Scientist: A tyrosine on a helix stands out at this site, with aspartates further along the helix and a strand nearby. The target is an AsnC family transcriptional regulator from Rhodobacterales, possibly just one domain of it.

Target sequence: MRCVFVQFRCHPGKTYEVADEIYDREVVSELYSTSGDYDLMAKIYIPEDEDVGHWLSGKLFDIPGISRTLTTMTFKAF

Starting nanobody, numbered sequentially rather than by an antibody scheme: QVQLVESGGGLVQAGGSLRLSCAASGATFSILLTTWFRQAPGKEREFVAAVSGSGRRTTYLPSVKGRFTISRDNAKNTVYLQMSSLKPEDTAVYYCGGSSRIEARDEDGYDYWGQGTQVTVSS

Backbone model:
Amino acid sequence: MRCVFVQFRCHPGKTYEVADEIYDREVVSELYSTSGDYDLMAKIYIPEDEDVGHWLSGKLFDIPGISRTLTTMTFKAF
Amino acid sequence: QVQLVESGGGLVQAGGSLRLSCAASGATFSILLTTWFRQAPGKEREFVAAVSGSGRRTTYLPSVKGRFTISRDNAKNTVYLQMSSLKPEDTAVYYCGGSSRIEARDEDGYDYWGQGTQVTVSS
Repeated sequence: MRCVFVQFRCHPGKTYEVADEIYDREVVSELYSTSGDYDLMAKIYIPEDEDVGHWLSGKLFDIPGISRTLTTMTFKAF
Repeated sequence: QVQLVESGGGLVQAGGSLRLSCAASGATFSILLTTWFRQAPGKEREFVAAVSGSGRRTTYLPSVKGRFTISRDNAKNTVYLQMSSLKPEDTAVYYCGGSSRIEARDEDGYDYWGQGTQVTVSS
């Protein structure tokens, strides 16, 4: 499993609905509200044999109310 | 910062009903999950019910499922616990907790707490 972090910026007033939908997709390990340019931060484990961009797009990025995402790949867990 | 204030506790006879309120103020957008806990004398704090920020996702302690209903009114930034068919074993101080996490079962996962409101159910 590869660990990635995804930040979501949501349309105004949509953060709660987006958070619930992300959680209902049953693909996140952890999900938090955050301050700054993004509204939500997810910790996600992806199978090693999957393309990360394709997997995330198929699982999460079609959720209505998301305006922007930022995916941070990881190389090594310490 | 977020402030949580509970209200609605009191004395009620077994079989009766009460509605608790948890009013939130401040940076309430940081709360993804609001949860009622309770603590009876000599016992540890116990999870009762949780509701997501949208109000759509709810979770209940098995012993209260069907008797208690958690809900929220986002226009008022208030979470409610409607308690029905109350039993003496429901007697406790009820606490409202708020978390920036989408899910948390243990009290350690909550960043904000109210002062508590006493519920006493007489036989």

How do they meet?

Colleague: All structures and binding outcomes here are computed, with no experiment behind them. The binder's CDR1 lies against that tyrosine, target Y16, and the strand at Y32 and S33. CDR2 faces the acidic D20, E21 and D24. CDR3 pairs with the strand's backbone and touches A19 and Y23 on the helix.

Scientist: The first step edits the binder from S to A at position 30 and S to K at position 54. Does binding improve?

Colleague: No, predicted binding declines sharply, and no reliable pose emerges. In CDR1, S30 hydrogen-bonds through its backbone to target S33. In CDR2, S54 rests on target Y16 and hydrogen-bonds to D20. Alanine keeps the backbone, while lysine may be too long for serine's niche, but either edit could be responsible.

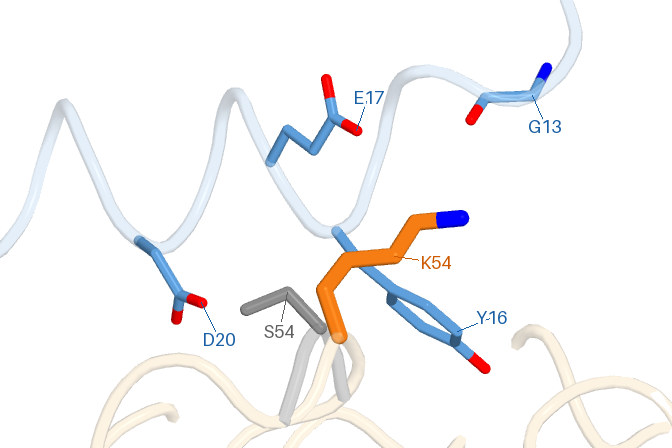
S to K at position 54, laid onto the earlier pose near target Y16 and D20, with the old side chain gray, the new one orange and target residues blue. Dashes in these pictures mark polar contacts in a single prediction; the text goes by what most predictions agree on, which may be fewer bonds.

Scientist: Do L to W at position 32 and S to N at position 54 affect binding?

Colleague: They seem to: modelled binding weakens greatly. Binder L32, in CDR1, nestles among target Y16, Y32, S33 and L40. Tryptophan may overfill that space, or asparagine may fit poorly against D20. With no trustworthy pose, the cause stays open.

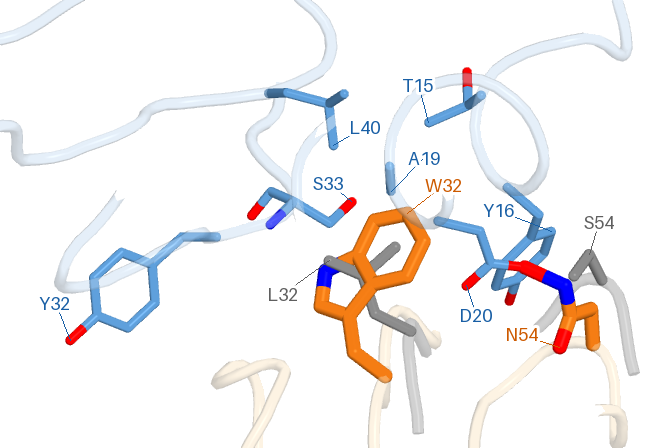
L to W at position 32 and S to N at position 54, with target Y16, D20, Y32 and L40.

Scientist: Does binding rise after S to D at position 30 and S to Q at position 52?

Colleague: No, it is predicted to fall steeply, leaving the placement uncertain. S52, in CDR2, hydrogen-bonds to target D20, and glutamine may not reproduce that geometry. Aspartate also adds negative charge near an acidic site, so both edits are suspects.

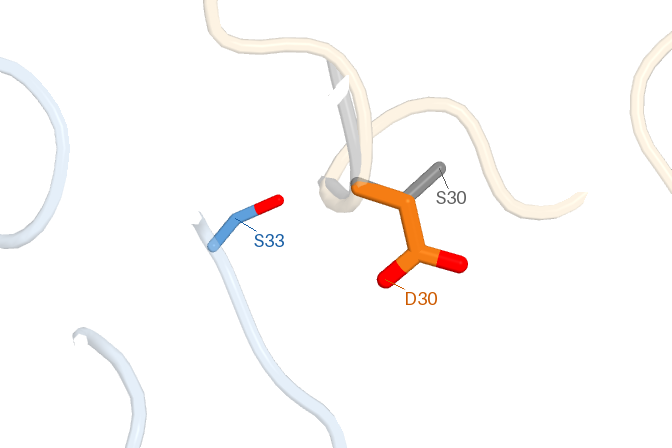
S to D at position 30, with target S33.

Scientist: Is R to K at position 57 expected to keep, gain or lose binding?

Colleague: It is likely to lose binding. This CDR2 arginine forms a salt bridge with target D20 and lies against Y23, whereas the lysine variant has no dependable pose. Lysine keeps the charge, so arginine's flat, hydrogen-bonding tip probably matters too.

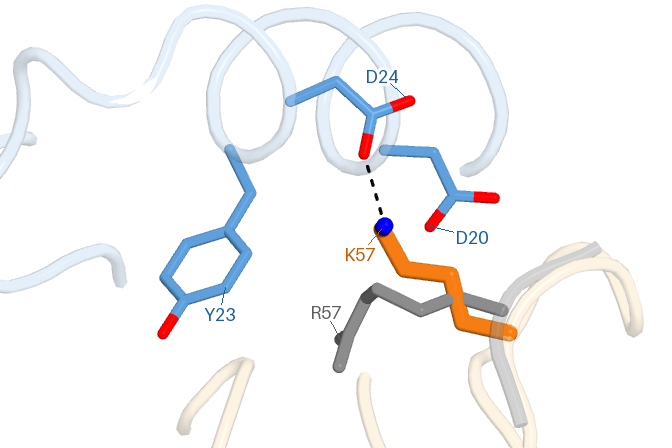
R to K at position 57, with target D20, Y23 and D24.

Scientist: Are F to Y at position 29 and G to W at position 53 a downgrade?

Colleague: Yes, a large predicted downgrade, with no convincing pose. F29 in CDR1 and G53 in CDR2 only graze the target around Y16, so lost contacts explain little. Glycine may allow a tight loop that tryptophan disrupts, though the edits cannot be separated.

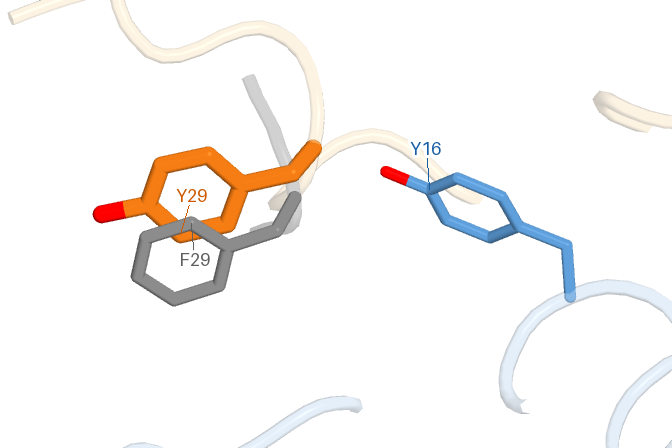
F to Y at position 29, with target Y16.

Scientist: Against the starting design, does S to R at position 52 improve binding?

Colleague: Yes, predicted binding improves, making this the best design so far. Serine's hydrogen bond to target D20 gives way to salt bridges with D20 and D24. Binder R57 also reaches D24 but leaves Y23, and binder R56 loses its bridges to E21 and D24. Arginine's reach and charge apparently suit these aspartates, which sit a helical turn apart, well enough to outweigh the losses.

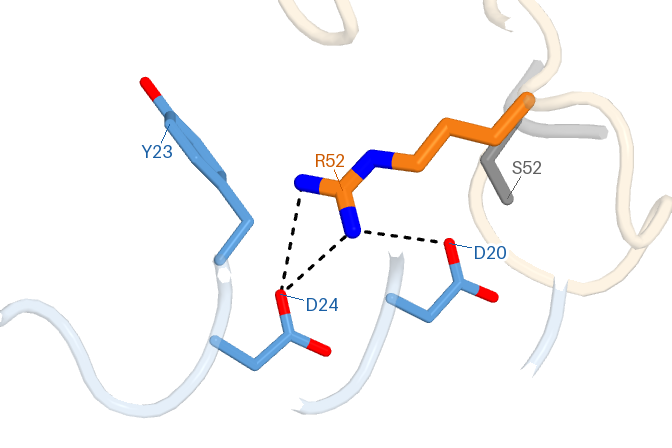
S to R at position 52, with target D20, Y23 and D24.

Scientist: Do T to R at position 28 and G to V at position 53 affect binding?

Colleague: They appear to: computed binding is much weaker, and the pose becomes unreliable. T28, in CDR1, and G53 only brush target Y16 in the best design so far. Valine may restrict a loop that needs glycine's flexibility, but arginine could also contribute.

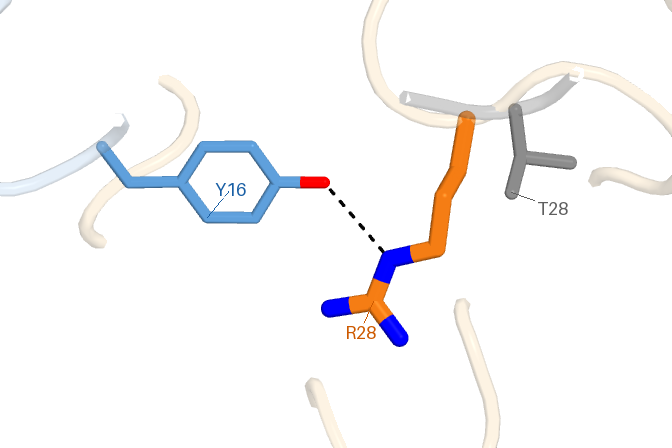
T to R at position 28, with target Y16.

Scientist: Does binding rise after S to Q at position 30 and R to A at position 101?

Colleague: Yes, it rises in the prediction, and both edits carry forward. Q30 keeps the backbone bond to target S33. In CDR3, A101 still sits against target Y32, so that contact needs no long side chain. Binder R72, in the framework, gains a hydrogen bond to Y16. That may help, but neither edit can be credited alone.

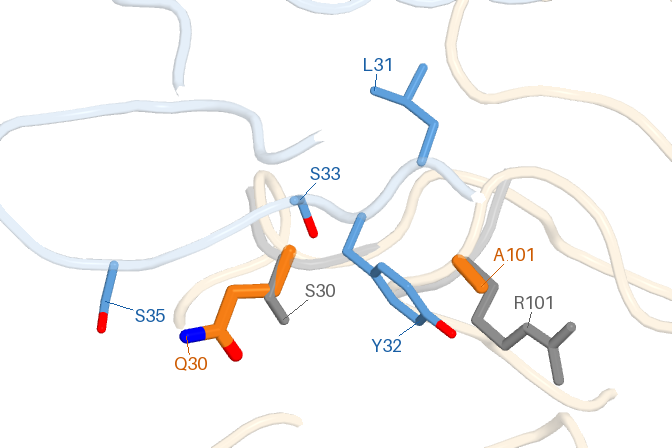
S to Q at position 30 and R to A at position 101, with target Y32 and S33.

Scientist: Would L to I at position 33 and I to F at position 102 keep, gain or lose binding?

Colleague: They are expected to lose a great deal. Binder position 33, in CDR1, has no lasting target contact either way. In CDR3, F102 retains isoleucine's packing on target A19, Y23 and L31 and its backbone bond with L31, and now touches D20. Binder I31 and S54 gain backbone bonds and R57 returns to Y23, but R52 loses its salt bridges. The ring may crowd R52 away from the aspartates, although the other edit could matter.

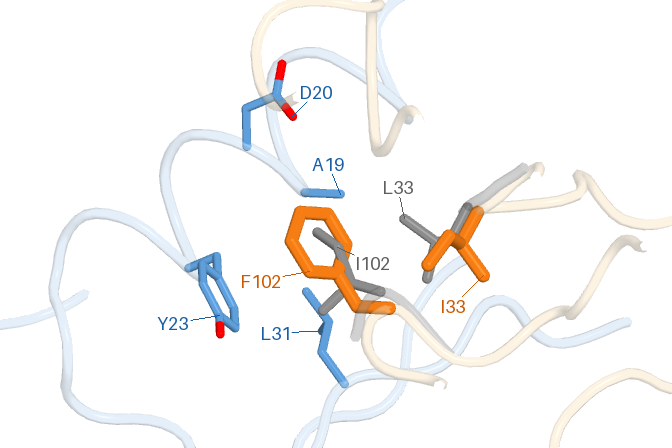
I to F at position 102 and L to I at position 33, with target A19, D20, Y23 and L31.

Scientist: Should T to F at position 28 and S to R at position 100 count as a downgrade?

Colleague: No, they are a predicted upgrade and join the best design so far. The backbone bond to target Y16, which T28 makes at this stage, passes to binder F29, and F28 hardly touches the target. In CDR3, R100 keeps serine's backbone pairing with target S33 and adds a further backbone bond there. Binder R57 also settles against D20. The loops may be better seated, though each edit's share is unknown.

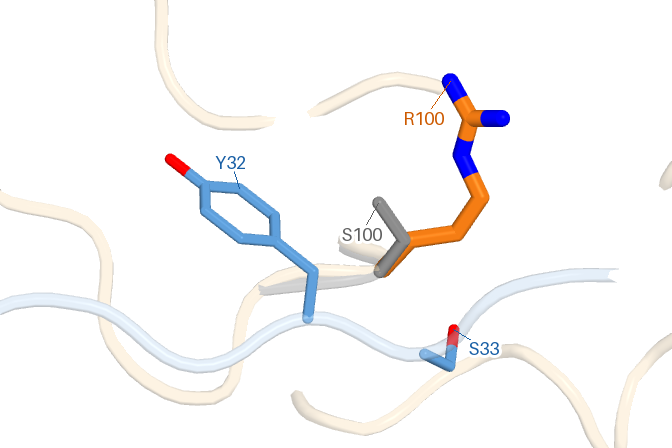
S to R at position 100, with target Y32 and S33.

Scientist: Does R to E at position 52 improve binding?

Colleague: No, modelled binding declines heavily, and no credible pose remains. Glutamate puts a negative charge where arginine bridges target D20 and D24, probably turning attraction into repulsion.

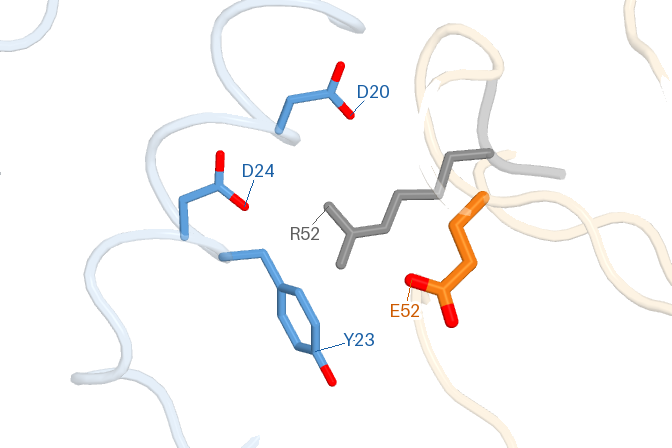
R to E at position 52, with target D20, Y23 and D24.

Scientist: Do S to Y at position 54 and R to K at position 100 change binding?

Colleague: They seem to: predicted binding weakens severely, with no settled pose. Tyrosine may be too bulky for serine's spot against target Y16 and D20. Lysine could in principle keep the backbone bonds to S33, but it is not tested alone.

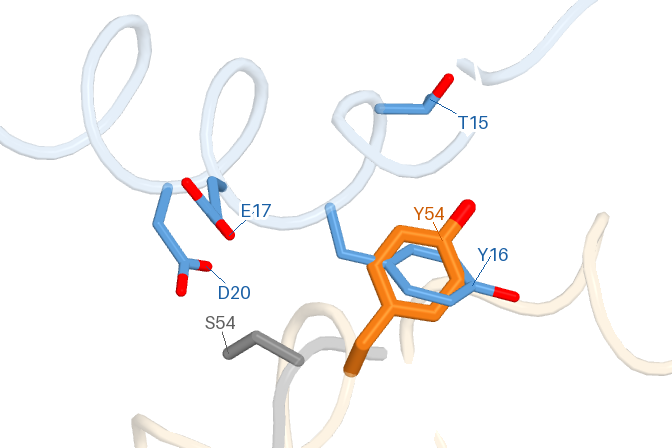
S to Y at position 54, laid onto the earlier pose near target Y16, E17 and D20.

Scientist: Does binding rise after S to T at position 54?

Colleague: No, it is predicted to fall. Threonine keeps the contact with target Y16 and the hydrogen bond to D20, and also touches E17. Binder R72 gains packing on Y16, while R57 loses its packing on D20. Even an extra methyl group seems to disturb this spot, consistent with the losses in variants carrying larger residues here.

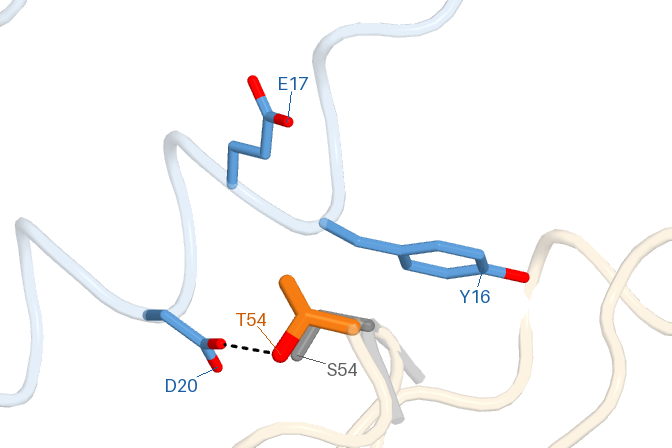
S to T at position 54, with target Y16, E17 and D20.

Scientist: Is R back to S at position 52 expected to keep, gain or lose binding?

Colleague: It is likely to lose much of it. The salt bridges to target D20 and D24 shrink to a hydrogen bond with D20. Binder R56 regains D24, R57 regains Y23, and F28 makes a backbone bond to Y16, but these evidently don't compensate. This supports a need for positive charge at position 52 itself.

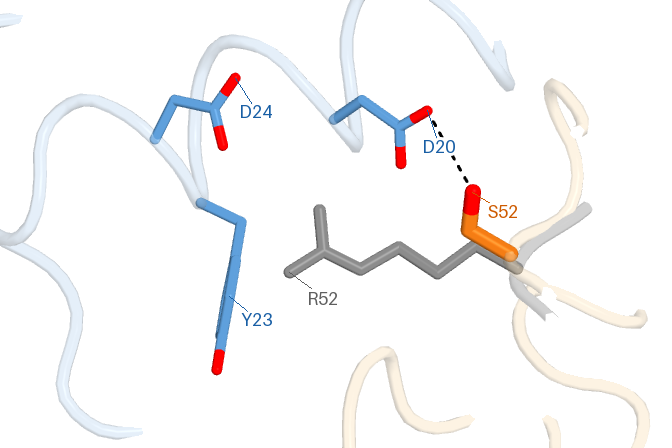
R to S at position 52, with target D20, Y23 and D24.

Scientist: Is L to I at position 32 a downgrade?

Colleague: Yes, a predicted downgrade. Isoleucine still touches target Y16, Y32 and S33 but no longer reaches L40. It is as large as leucine but branches closer to the backbone, which probably leaves this hydrophobic space less well filled.

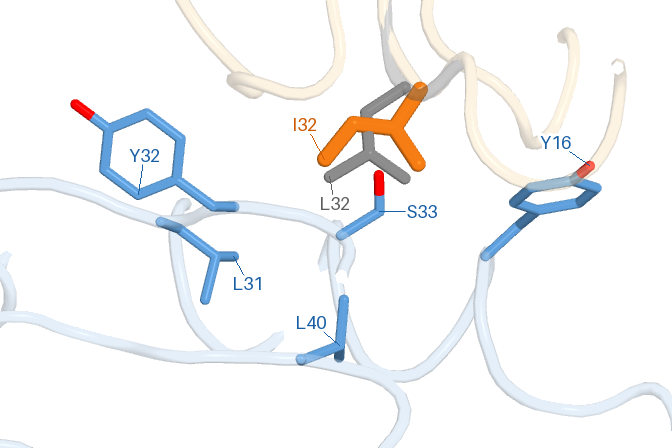
L to I at position 32, with target Y16, Y32, S33 and L40.

Scientist: Do G to N at position 53 and R to Y at position 56 improve binding?

Colleague: No, computed binding declines sharply, and the pose is in doubt. G53 only skims target Y16, and R56 in CDR2 no longer holds a consistent contact, so the contacts don't explain it. Losing glycine could distort the loop, and losing arginine could lessen attraction to the acidic helix.

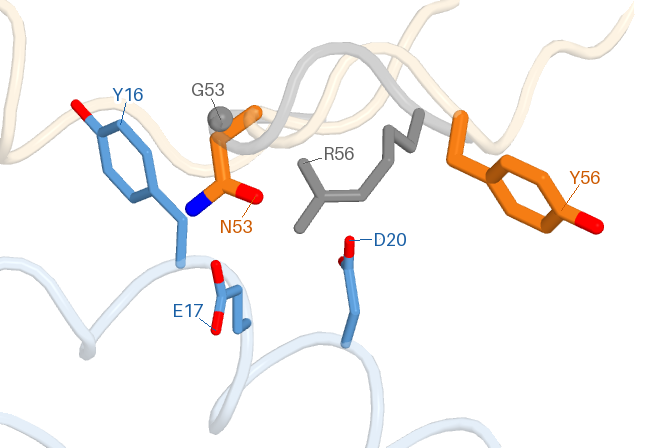
G to N at position 53 and R to Y at position 56, with target Y16, E17 and D20.

Scientist: Which design is best overall?

Colleague: The one from the tenth step, with a confidently modelled interface and far better predicted binding than the start. It carries T to F at position 28, S to Q at 30, S to R at 52, S to R at 100 and R to A at 101.

Final sequence: QVQLVESGGGLVQAGGSLRLSCAASGAFFQILLTTWFRQAPGKEREFVAAVRGSGRRTTYLPSVKGRFTISRDNAKNTVYLQMSSLKPEDTAVYYCGGSRAIEARDEDGYDYWGQGTQVTVSS

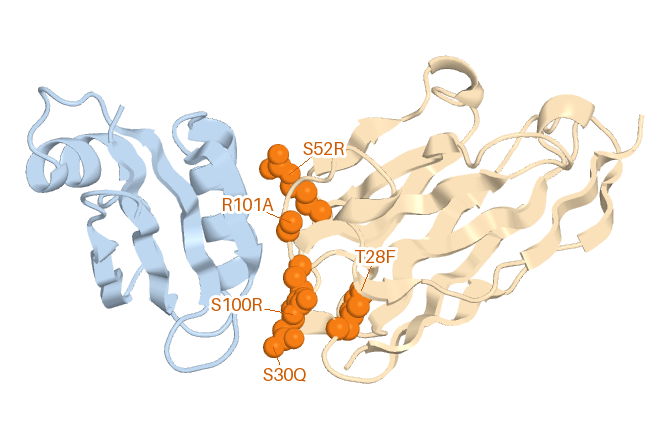
The final complex, with the target pale blue, the binder pale orange and side chains that differ from the start as orange spheres.

Scientist: What does this target want from a binder?

Colleague: The predictions favor arginines at binder positions 52 and 57, facing target D20 and D24, and a small serine at 54 against Y16 and D20. They favor leucine at 32, reaching target L40, and a design with isoleucine at 102, against A19, Y23 and L31. Backbone bonds from binder positions 30, 100 and 102 hold the target's strand, and alanine suffices at 101. Binder F29 and R72 hydrogen-bond to Y16, while E103 rests on Y23.

They argue against an acidic residue or serine at 52, lysine at 57, isoleucine at 32 and added bulk at 54. Replacing G53 and placing large rings at 32 or 102 also look risky, though that evidence comes only from paired edits.